A site built from exposed strands and adjoining loops poses a mixed chemical problem: a binder must cover nonpolar side chains while finding partners for the charged and backbone groups among them. Here the site belonged to a Pandoraea beta-hexosaminidase, and the binder was a nanobody.

Target sequence: MTKPFILPGPDRDQRSDTISLMSTTSYDPAAPRPTTPLLIGKYVVYRKPLAGTPLTVYMIMFGNVVAGTQVSLPTKADCDTATKRHRAALEARAAEQAARDAQIAERDAKRKEAMDKRKAANAARAKVAA

Starting nanobody: QVQLVESGGGSVQPGGSLRLSCVVSGYTLNDLAIGWFRQVPGKGLEWVSGIIERLNVTYYADSVKGRFTISQDNAKNTVYLQMNSLKPEDTAMYYCAADRIEDLYPGEFQYWGKGTQVTVSS

The predicted pose of the binder on its target:
């Protein structure tokens, strides 16, 4: 369970509007956590206004993860581009991980082979001594 | 846990310049929205400037446009606010603040520095 979070910074009395919103629950259930999503064609887009500023960050969703972000209302083309880039990046990471896993497996096999060779040599040495 | 440390405040005469620094630790700077806010005792926070480097965005309050420049140095994990042509009304405690860009929870800046004082007076 997360404790109430009090941010360091301005005097609480002098920033009461901001602090009262954050003083007991930065994650207040009454504040919308994601805003109402926008539907742009088949794409789900969340708006994240940055409090106290004129900026809004738009988050283009791919399933349950953010595929892209921008500060302007996304067009369908923006969503197409973001999800295409996200999918390509996932495929590239998966390929890189598979290559890394193969390298680790090869190193582990070589290490096991060396260990088995040492055990056999030690066992042979013990028999001769007997 | 993101930590922010401001520095570079001080006293200057009107028309002078100062450069504020915000050193960020505990998170990748490119994944943060960084804002500068200021507060005069007895008044609310005023947003001054923001940067979202990954999105190639800088933005300014009308009261500081043309006089202040925000920038970011990823190698030093530092955000700067260059303040030129300073006026007495720029006198305030200046805070840098951060929000994680891809956090779906509130767009309130969750991480704040302790502030650095800027005083512009004759």
């Amino acid at each position: 369970m997360t404790k109430p979070f009090i941010l360091p910074g301005p005097d609480r009395d002098q920033r009461s509007d901001t602090i009262s919103l954050m003083s007991t629950t930065s994650y207040d259930p009454a504040a919308p956590r994601p805003t109402t999503p926008l539907l742009i064609g088949k794409y789900v887009v969340y708006r994240k206004p940055l409090a106290g500023t004129p900026l809004t960050v738009y988050m283009i969703m791919f399933g349950n993860v953010v595929a892209g972000t921008q500060v302007s209302l996304p067009t369908k083309a923006d969503c197409d581009t973001a999800t295409k880039r996200h999918r390509a990046a996932l495929e590239a990471r998966a390929a890189e991980q598979a290559a890394r896993d193969a390298q680790i497996a090869e190193r582990d096999a070589k290490r096991k082979e060396a260990m088995d060779k040492r055990k056999a040599a030690n066992a042979a040495r013990a028999k001769v001594a007997a | 846990q993101v930590q922010l440390v401001e520095s570079g405040g001080g006293s200057v005469q009107p028309g002078g310049s100062l450069r504020l620094s915000c050193v960020v630790s505990g998170y990748t700077l490119n994944d943060l929205a960084i804002g500068w806010f200021r507060q005069v005792p007895g008044k609310g926070l005023e947003w001054v400037s923001g940067i979202i480097e990954r999105l190639n965005v800088t933005y300014y309050a009308d009261s500081v446009k043309g006089r202040f420049t925000i920038s970011q140095d990823n190698a030093k994990n530092t955000v700067y606010l260059q303040m030129n042509s300073l006026k007495p009304e720029d006198t305030a405690m200046y805070y840098c603040a951060a929000d994680r860009i891809e956090d779906l929870y509130p767009g309130e800046f969750q991480y704040w520095g302790k502030g650095t004082q800027v005083t512009v007076s004759s």

All structures and binding outcomes described here came from computation, not measurement. A script chose the mutations, and each candidate was compared with the template, the best design up to that point. Residues are numbered sequentially along each chain, not by an antibody scheme.

## Candidate 1

Leu104Asn + Tyr105Thr + Gly107Pro was predicted to weaken binding. In the binder's CDR3 loop, Leu104 had rested on target Met59, Tyr105 had grazed Lys48, and Gly107 had shared a backbone hydrogen bond with Ala51. No reliable pose emerged. Proline lacks an amide hydrogen and asparagine is polar, so either could have disturbed these contacts.

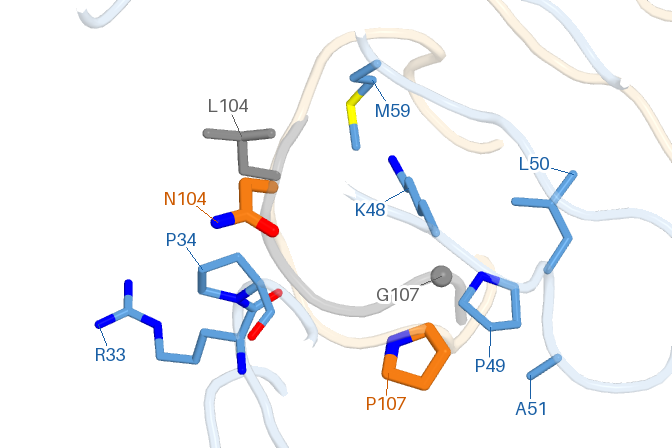
Gly107Pro and Leu104Asn are overlaid on the template pose near target Lys48, Ala51 and Met59, with old side chains gray, new ones orange and target residues blue. Dashes in these pictures mark polar contacts in a single prediction; only those that persist from model to model count as bonds in the text.

## Candidate 2

Val57Asn + Tyr111Phe ranked far lower and could not be placed with confidence. Binder Val57, in CDR2, had lain against target Val71, whereas Tyr111 in CDR3 had no lasting contact. A polar amide at a nonpolar contact seemed the likelier cause.

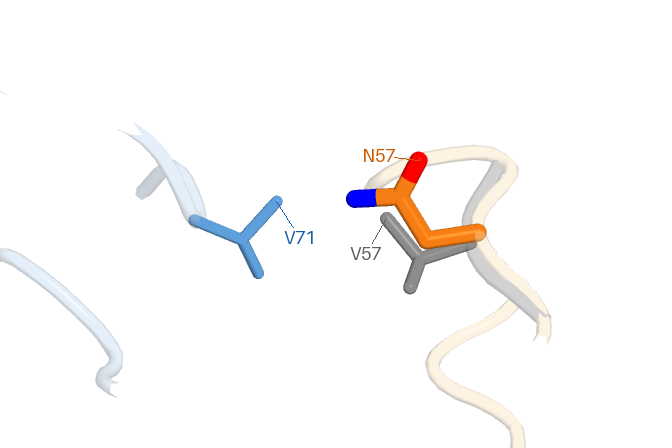
Val57Asn is overlaid on the template pose beside target Val71.

## Candidate 3

With Tyr105Arg alone, the modelled interaction got stronger, and this became the template. The arginine only brushed target Arg33 and Lys48, but the nanobody shifted, bringing its Ile52 and Val57 against target Leu55. The benefit may therefore have been indirect.

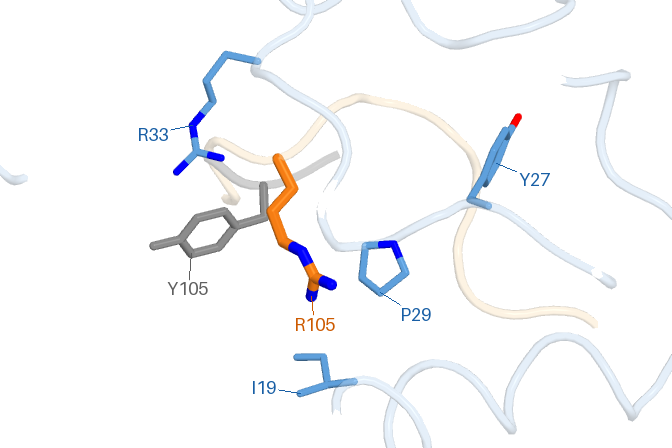
Tyr105Arg appears with target Tyr27, Pro29 and Arg33.

## Candidate 4

Val57Trp + Tyr59Phe + Leu104Asp was predicted to diminish binding greatly, leaving no dependable pose. Binder Val57 and Tyr59 had together covered target Pro54, Leu55 and Val71, while Leu104 had met Tyr46, Met59 and Met61. A carboxylate would be costly to bury there, and tryptophan may have crowded CDR2.

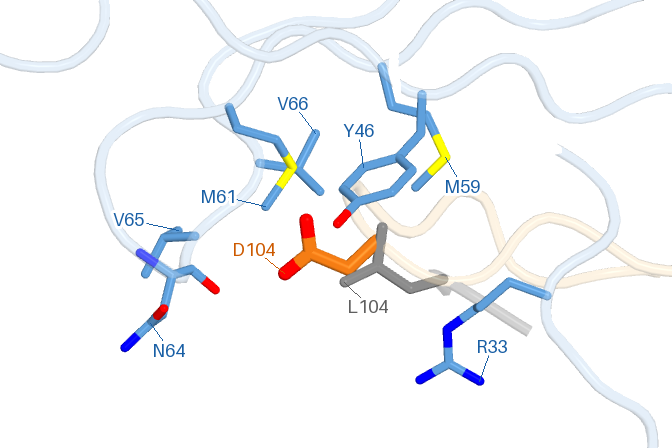
Leu104Asp is superimposed on the template pose near target Tyr46, Met59 and Met61.

## Candidate 5

Leu55Trp + Val57Ala made the modelled interaction much weaker. Binder Leu55 had leaned on target Thr69 and Gln70, and binder Val57 on target Leu55 and Val71. Enlarging one CDR2 side chain while trimming the other plausibly spoiled the fit, and the pose became uncertain.

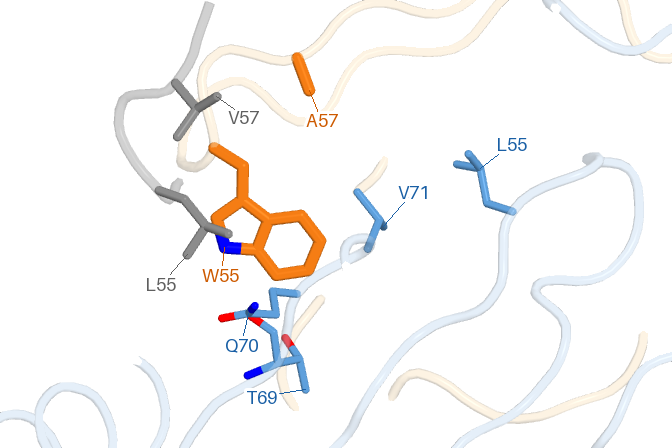
Leu55Trp and Val57Ala are shown with target Leu55, Thr69, Gln70 and Val71.

## Candidate 6

Arg54Asn + Pro106Arg + Tyr111Phe ranked lower. In a shifted pose, binder Arg106 and Ile101 gained backbone hydrogen bonds to target Lys48. However, binder position 54 lost its light touch on target Thr69, Val57 left target Leu55, and position 111 stayed unengaged. The new bonds apparently did not offset the other changes.

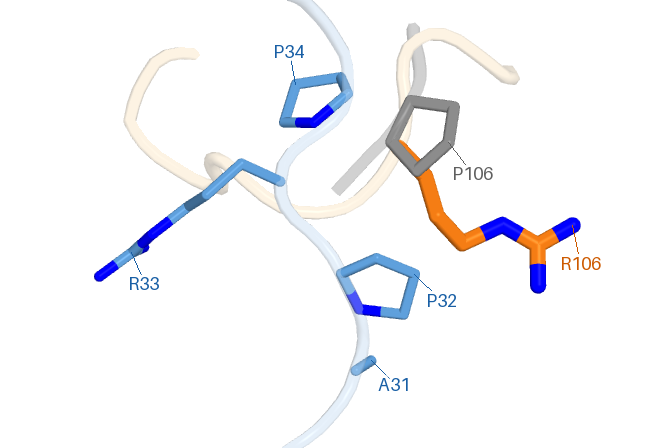
Pro106Arg appears beside target Pro32, Arg33 and Pro34.

## Candidate 7

Gly107Glu + Glu108Leu was predicted to weaken binding sharply. Binder Glu108 had only skimmed target Ala51, whereas Gly107 had bonded to its backbone. A side chain at 107 may have obstructed that approach, although there was no trustworthy pose to confirm it.

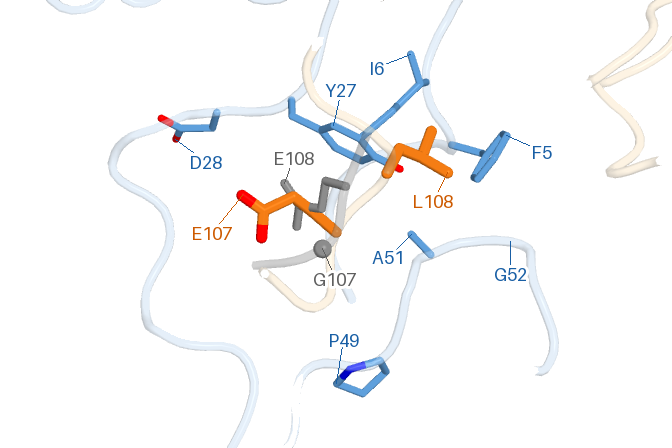
Gly107Glu and Glu108Leu are overlaid on the template pose near target Pro49, Ala51 and Gly52.

## Candidate 8

Asp103Glu + Phe109Trp was predicted to boost binding, and both CDR3 mutations were carried forward. The pose shifted, with binder position 103 keeping its backbone hydrogen bond to target Lys48. Trp109 retained phenylalanine's contacts with target Leu50 and Thr53, and also pressed against Ala51 and hydrogen-bonded to its backbone. Indole offers a broader face and an NH donor, a plausible source of the gain, though neither mutation was tested alone.

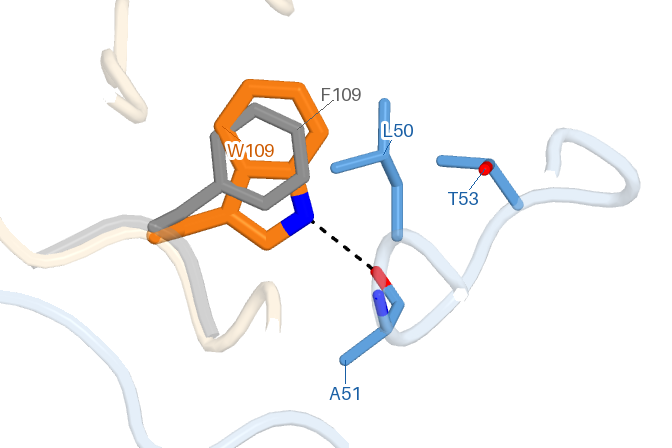
Phe109Trp is shown in the new pose with target Leu50, Ala51 and Thr53.

## Candidate 9

Tyr59Lys + Ile101Leu ranked higher and became the template. Binder Lys59 lay on target Leu55, as tyrosine had, and Leu101 in CDR3 kept the same faint contacts with target Lys48, Val57, Met59 and Thr69. The contacts did not explain the gain.

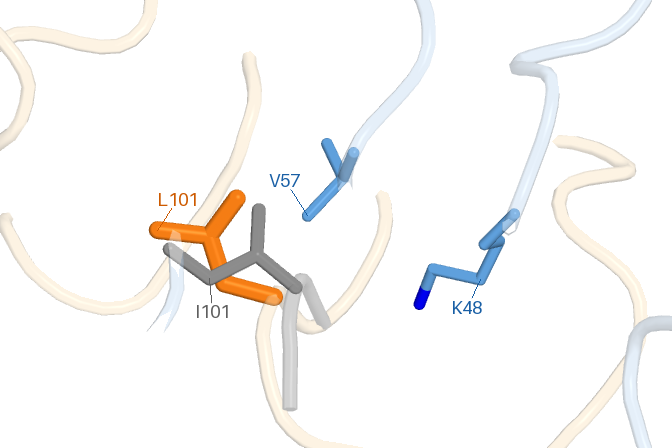
Ile101Leu is shown in the new pose with target Lys48 and Val57.

## Candidate 10

After Ile52Asn + Leu104Gly, the modelled interaction got far weaker, with no convincing pose. Binder Ile52 had made only glancing contacts, but Leu104 had nestled among target Arg33, Tyr46, Met59, Met61 and Val66. Glycine presumably left that largely nonpolar patch uncovered.

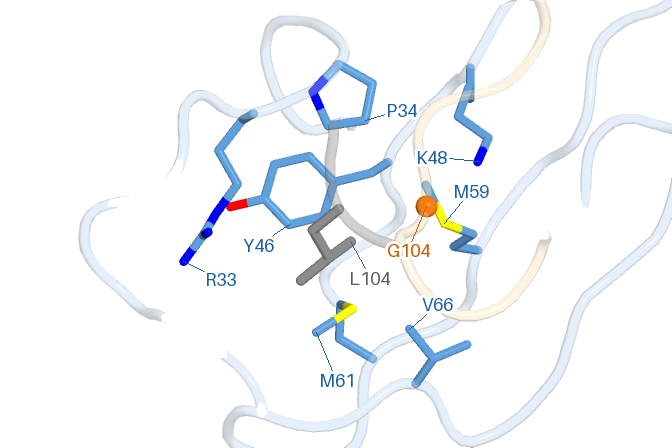
Leu104Gly is laid onto the template pose near target Tyr46, Met59, Met61 and Val66.

## Candidate 11

Asp31Glu + Leu101Ala + Tyr111Phe was predicted to diminish binding severely, and its placement was unreliable. Binder Asp31, in CDR1, and Tyr111 had lacked steady partners. Suspicion thus fell on the shortening of Leu101, although its light contacts around target Val57 hardly accounted for so large a loss.

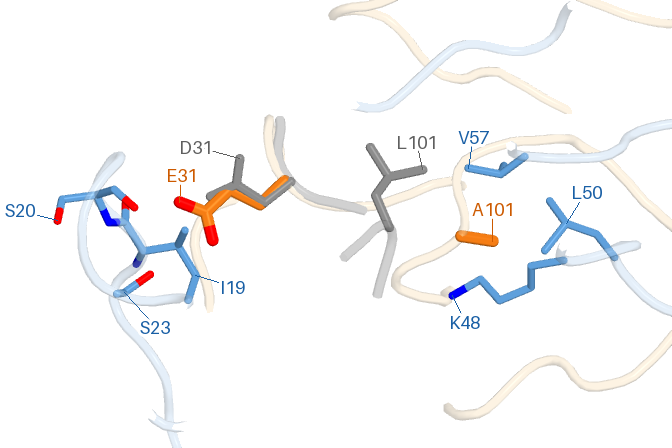
Leu101Ala and Asp31Glu are overlaid on the template pose with target Ser20, Lys48 and Val57.

## Candidate 12

Arg54Tyr + Gln110Glu ranked lower. Binder Tyr54 hydrogen-bonded to target Thr69, as arginine had in the template, and position 110 in CDR3 remained without a stable contact. The binder lost net positive charge, but the contacts offered no explanation.

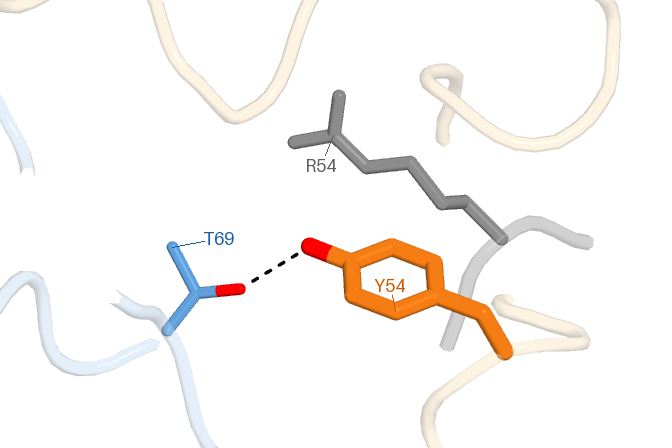
Arg54Tyr appears beside target Thr69.

## Candidate 13

With Glu102Thr + Gly107Ser, the modelled interaction became much weaker and the pose doubtful. Binder Glu102 had lain along target Val66, with Gly107 bonded to Ala51. Threonine may have lacked the reach, or even serine may have strained the loop.

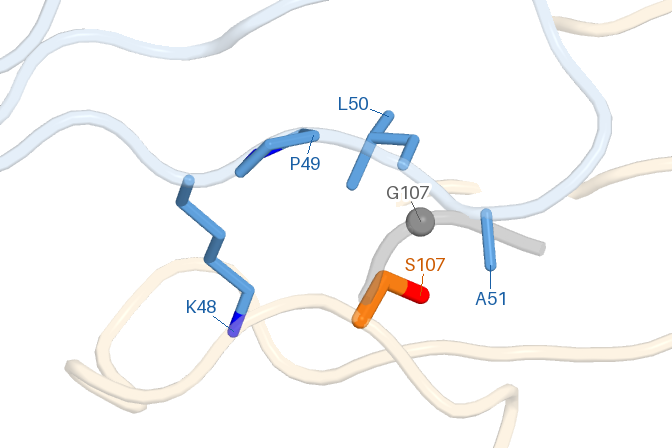
Gly107Ser is shown with target Pro49, Leu50 and Ala51.

## Candidate 14

Leu101Ile + Gly107Asp ranked far lower. The pose moved, and binder Asp107 lost the backbone bond to target Ala51 without finding another partner. Ile101 still grazed target Val57, Met59 and Thr69 and had served in earlier templates, making aspartate the likelier cause.

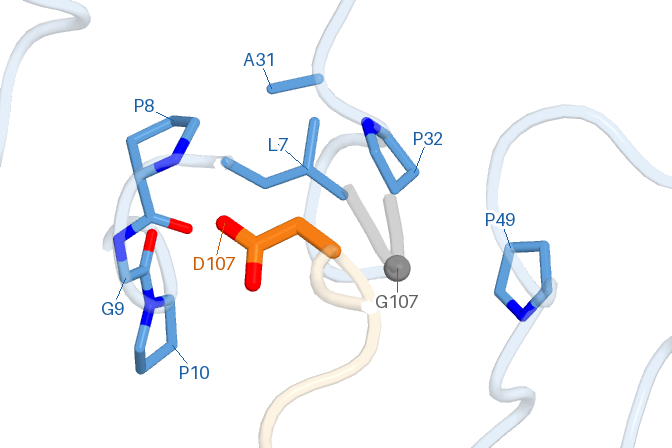
Gly107Asp appears with target Pro8, Pro10, Pro32 and Pro49.

## Candidate 15

Glu103Asp + Leu104Arg + Tyr111Asn was predicted to strengthen binding and was retained. In a shifted pose, binder Arg104 gave up leucine's contacts with target Arg33 and Val66, still covered Tyr46, Met59 and Met61, and added backbone hydrogen bonding to Thr35. Its long aliphatic stem probably stood in for leucine. Binder Asp103 kept the bond to target Lys48, and Asn111 had no steady partner. No mutation's share was isolated.

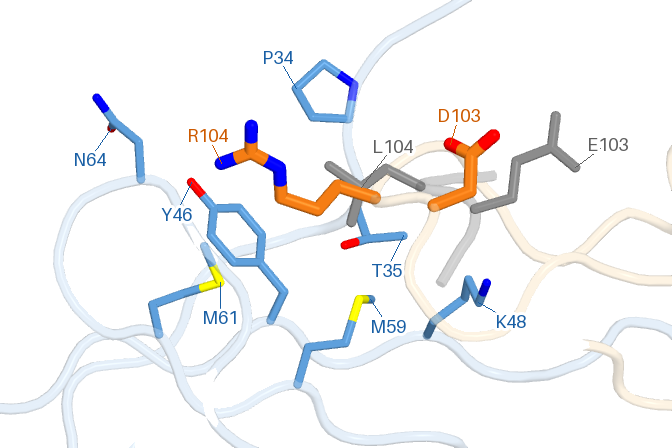
Leu104Arg and Glu103Asp are shown with target Thr35, Tyr46, Lys48, Met59 and Met61.

## The resulting design

Candidate 15 was the best overall and ranked far higher than the start, with moderate confidence in its predicted interface. It carried Tyr59Lys + Ile101Leu + Leu104Arg + Tyr105Arg + Phe109Trp + Tyr111Asn.

Final nanobody: QVQLVESGGGSVQPGGSLRLSCVVSGYTLNDLAIGWFRQVPGKGLEWVSGIIERLNVTKYADSVKGRFTISQDNAKNTVYLQMNSLKPEDTAMYYCAADRLEDRRPGEWQNWGKGTQVTVSS

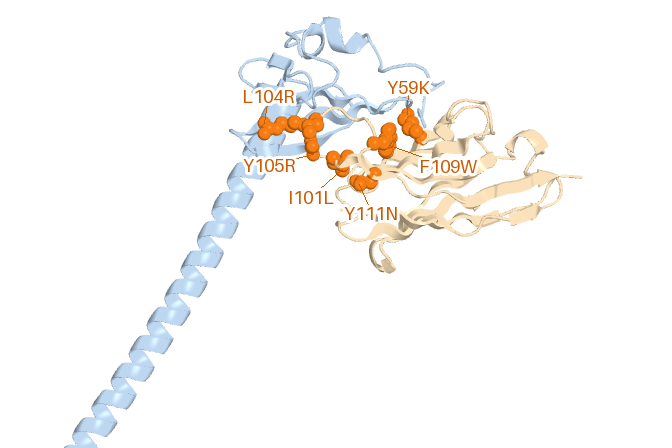
The final complex shows the target in pale blue, the binder in pale orange and the side chains changed from the start as orange spheres.

## What the predictions favored

CDR3 carried most of the modelled interface, holding target Lys48 through a salt bridge from Asp99 and backbone hydrogen bonds from positions 100, 101 and 103. The predictions favored a long side chain at binder position 104, leucine or arginine, over the target's tyrosine and methionine patch. They also favored glycine at 107 and tryptophan at 109 against target Ala51, leucine at 101, and arginine at 105, the only mutation tested alone. In CDR2, the preferred designs kept Arg54, the medium-sized aliphatic Leu55 and Val57, and gained Lys59.

Candidates ranked lower whenever they replaced binder Gly107, made Val57 polar, larger or smaller, or put asparagine, aspartate or glycine at 104. Those mutations always came with others, but they are the first to avoid.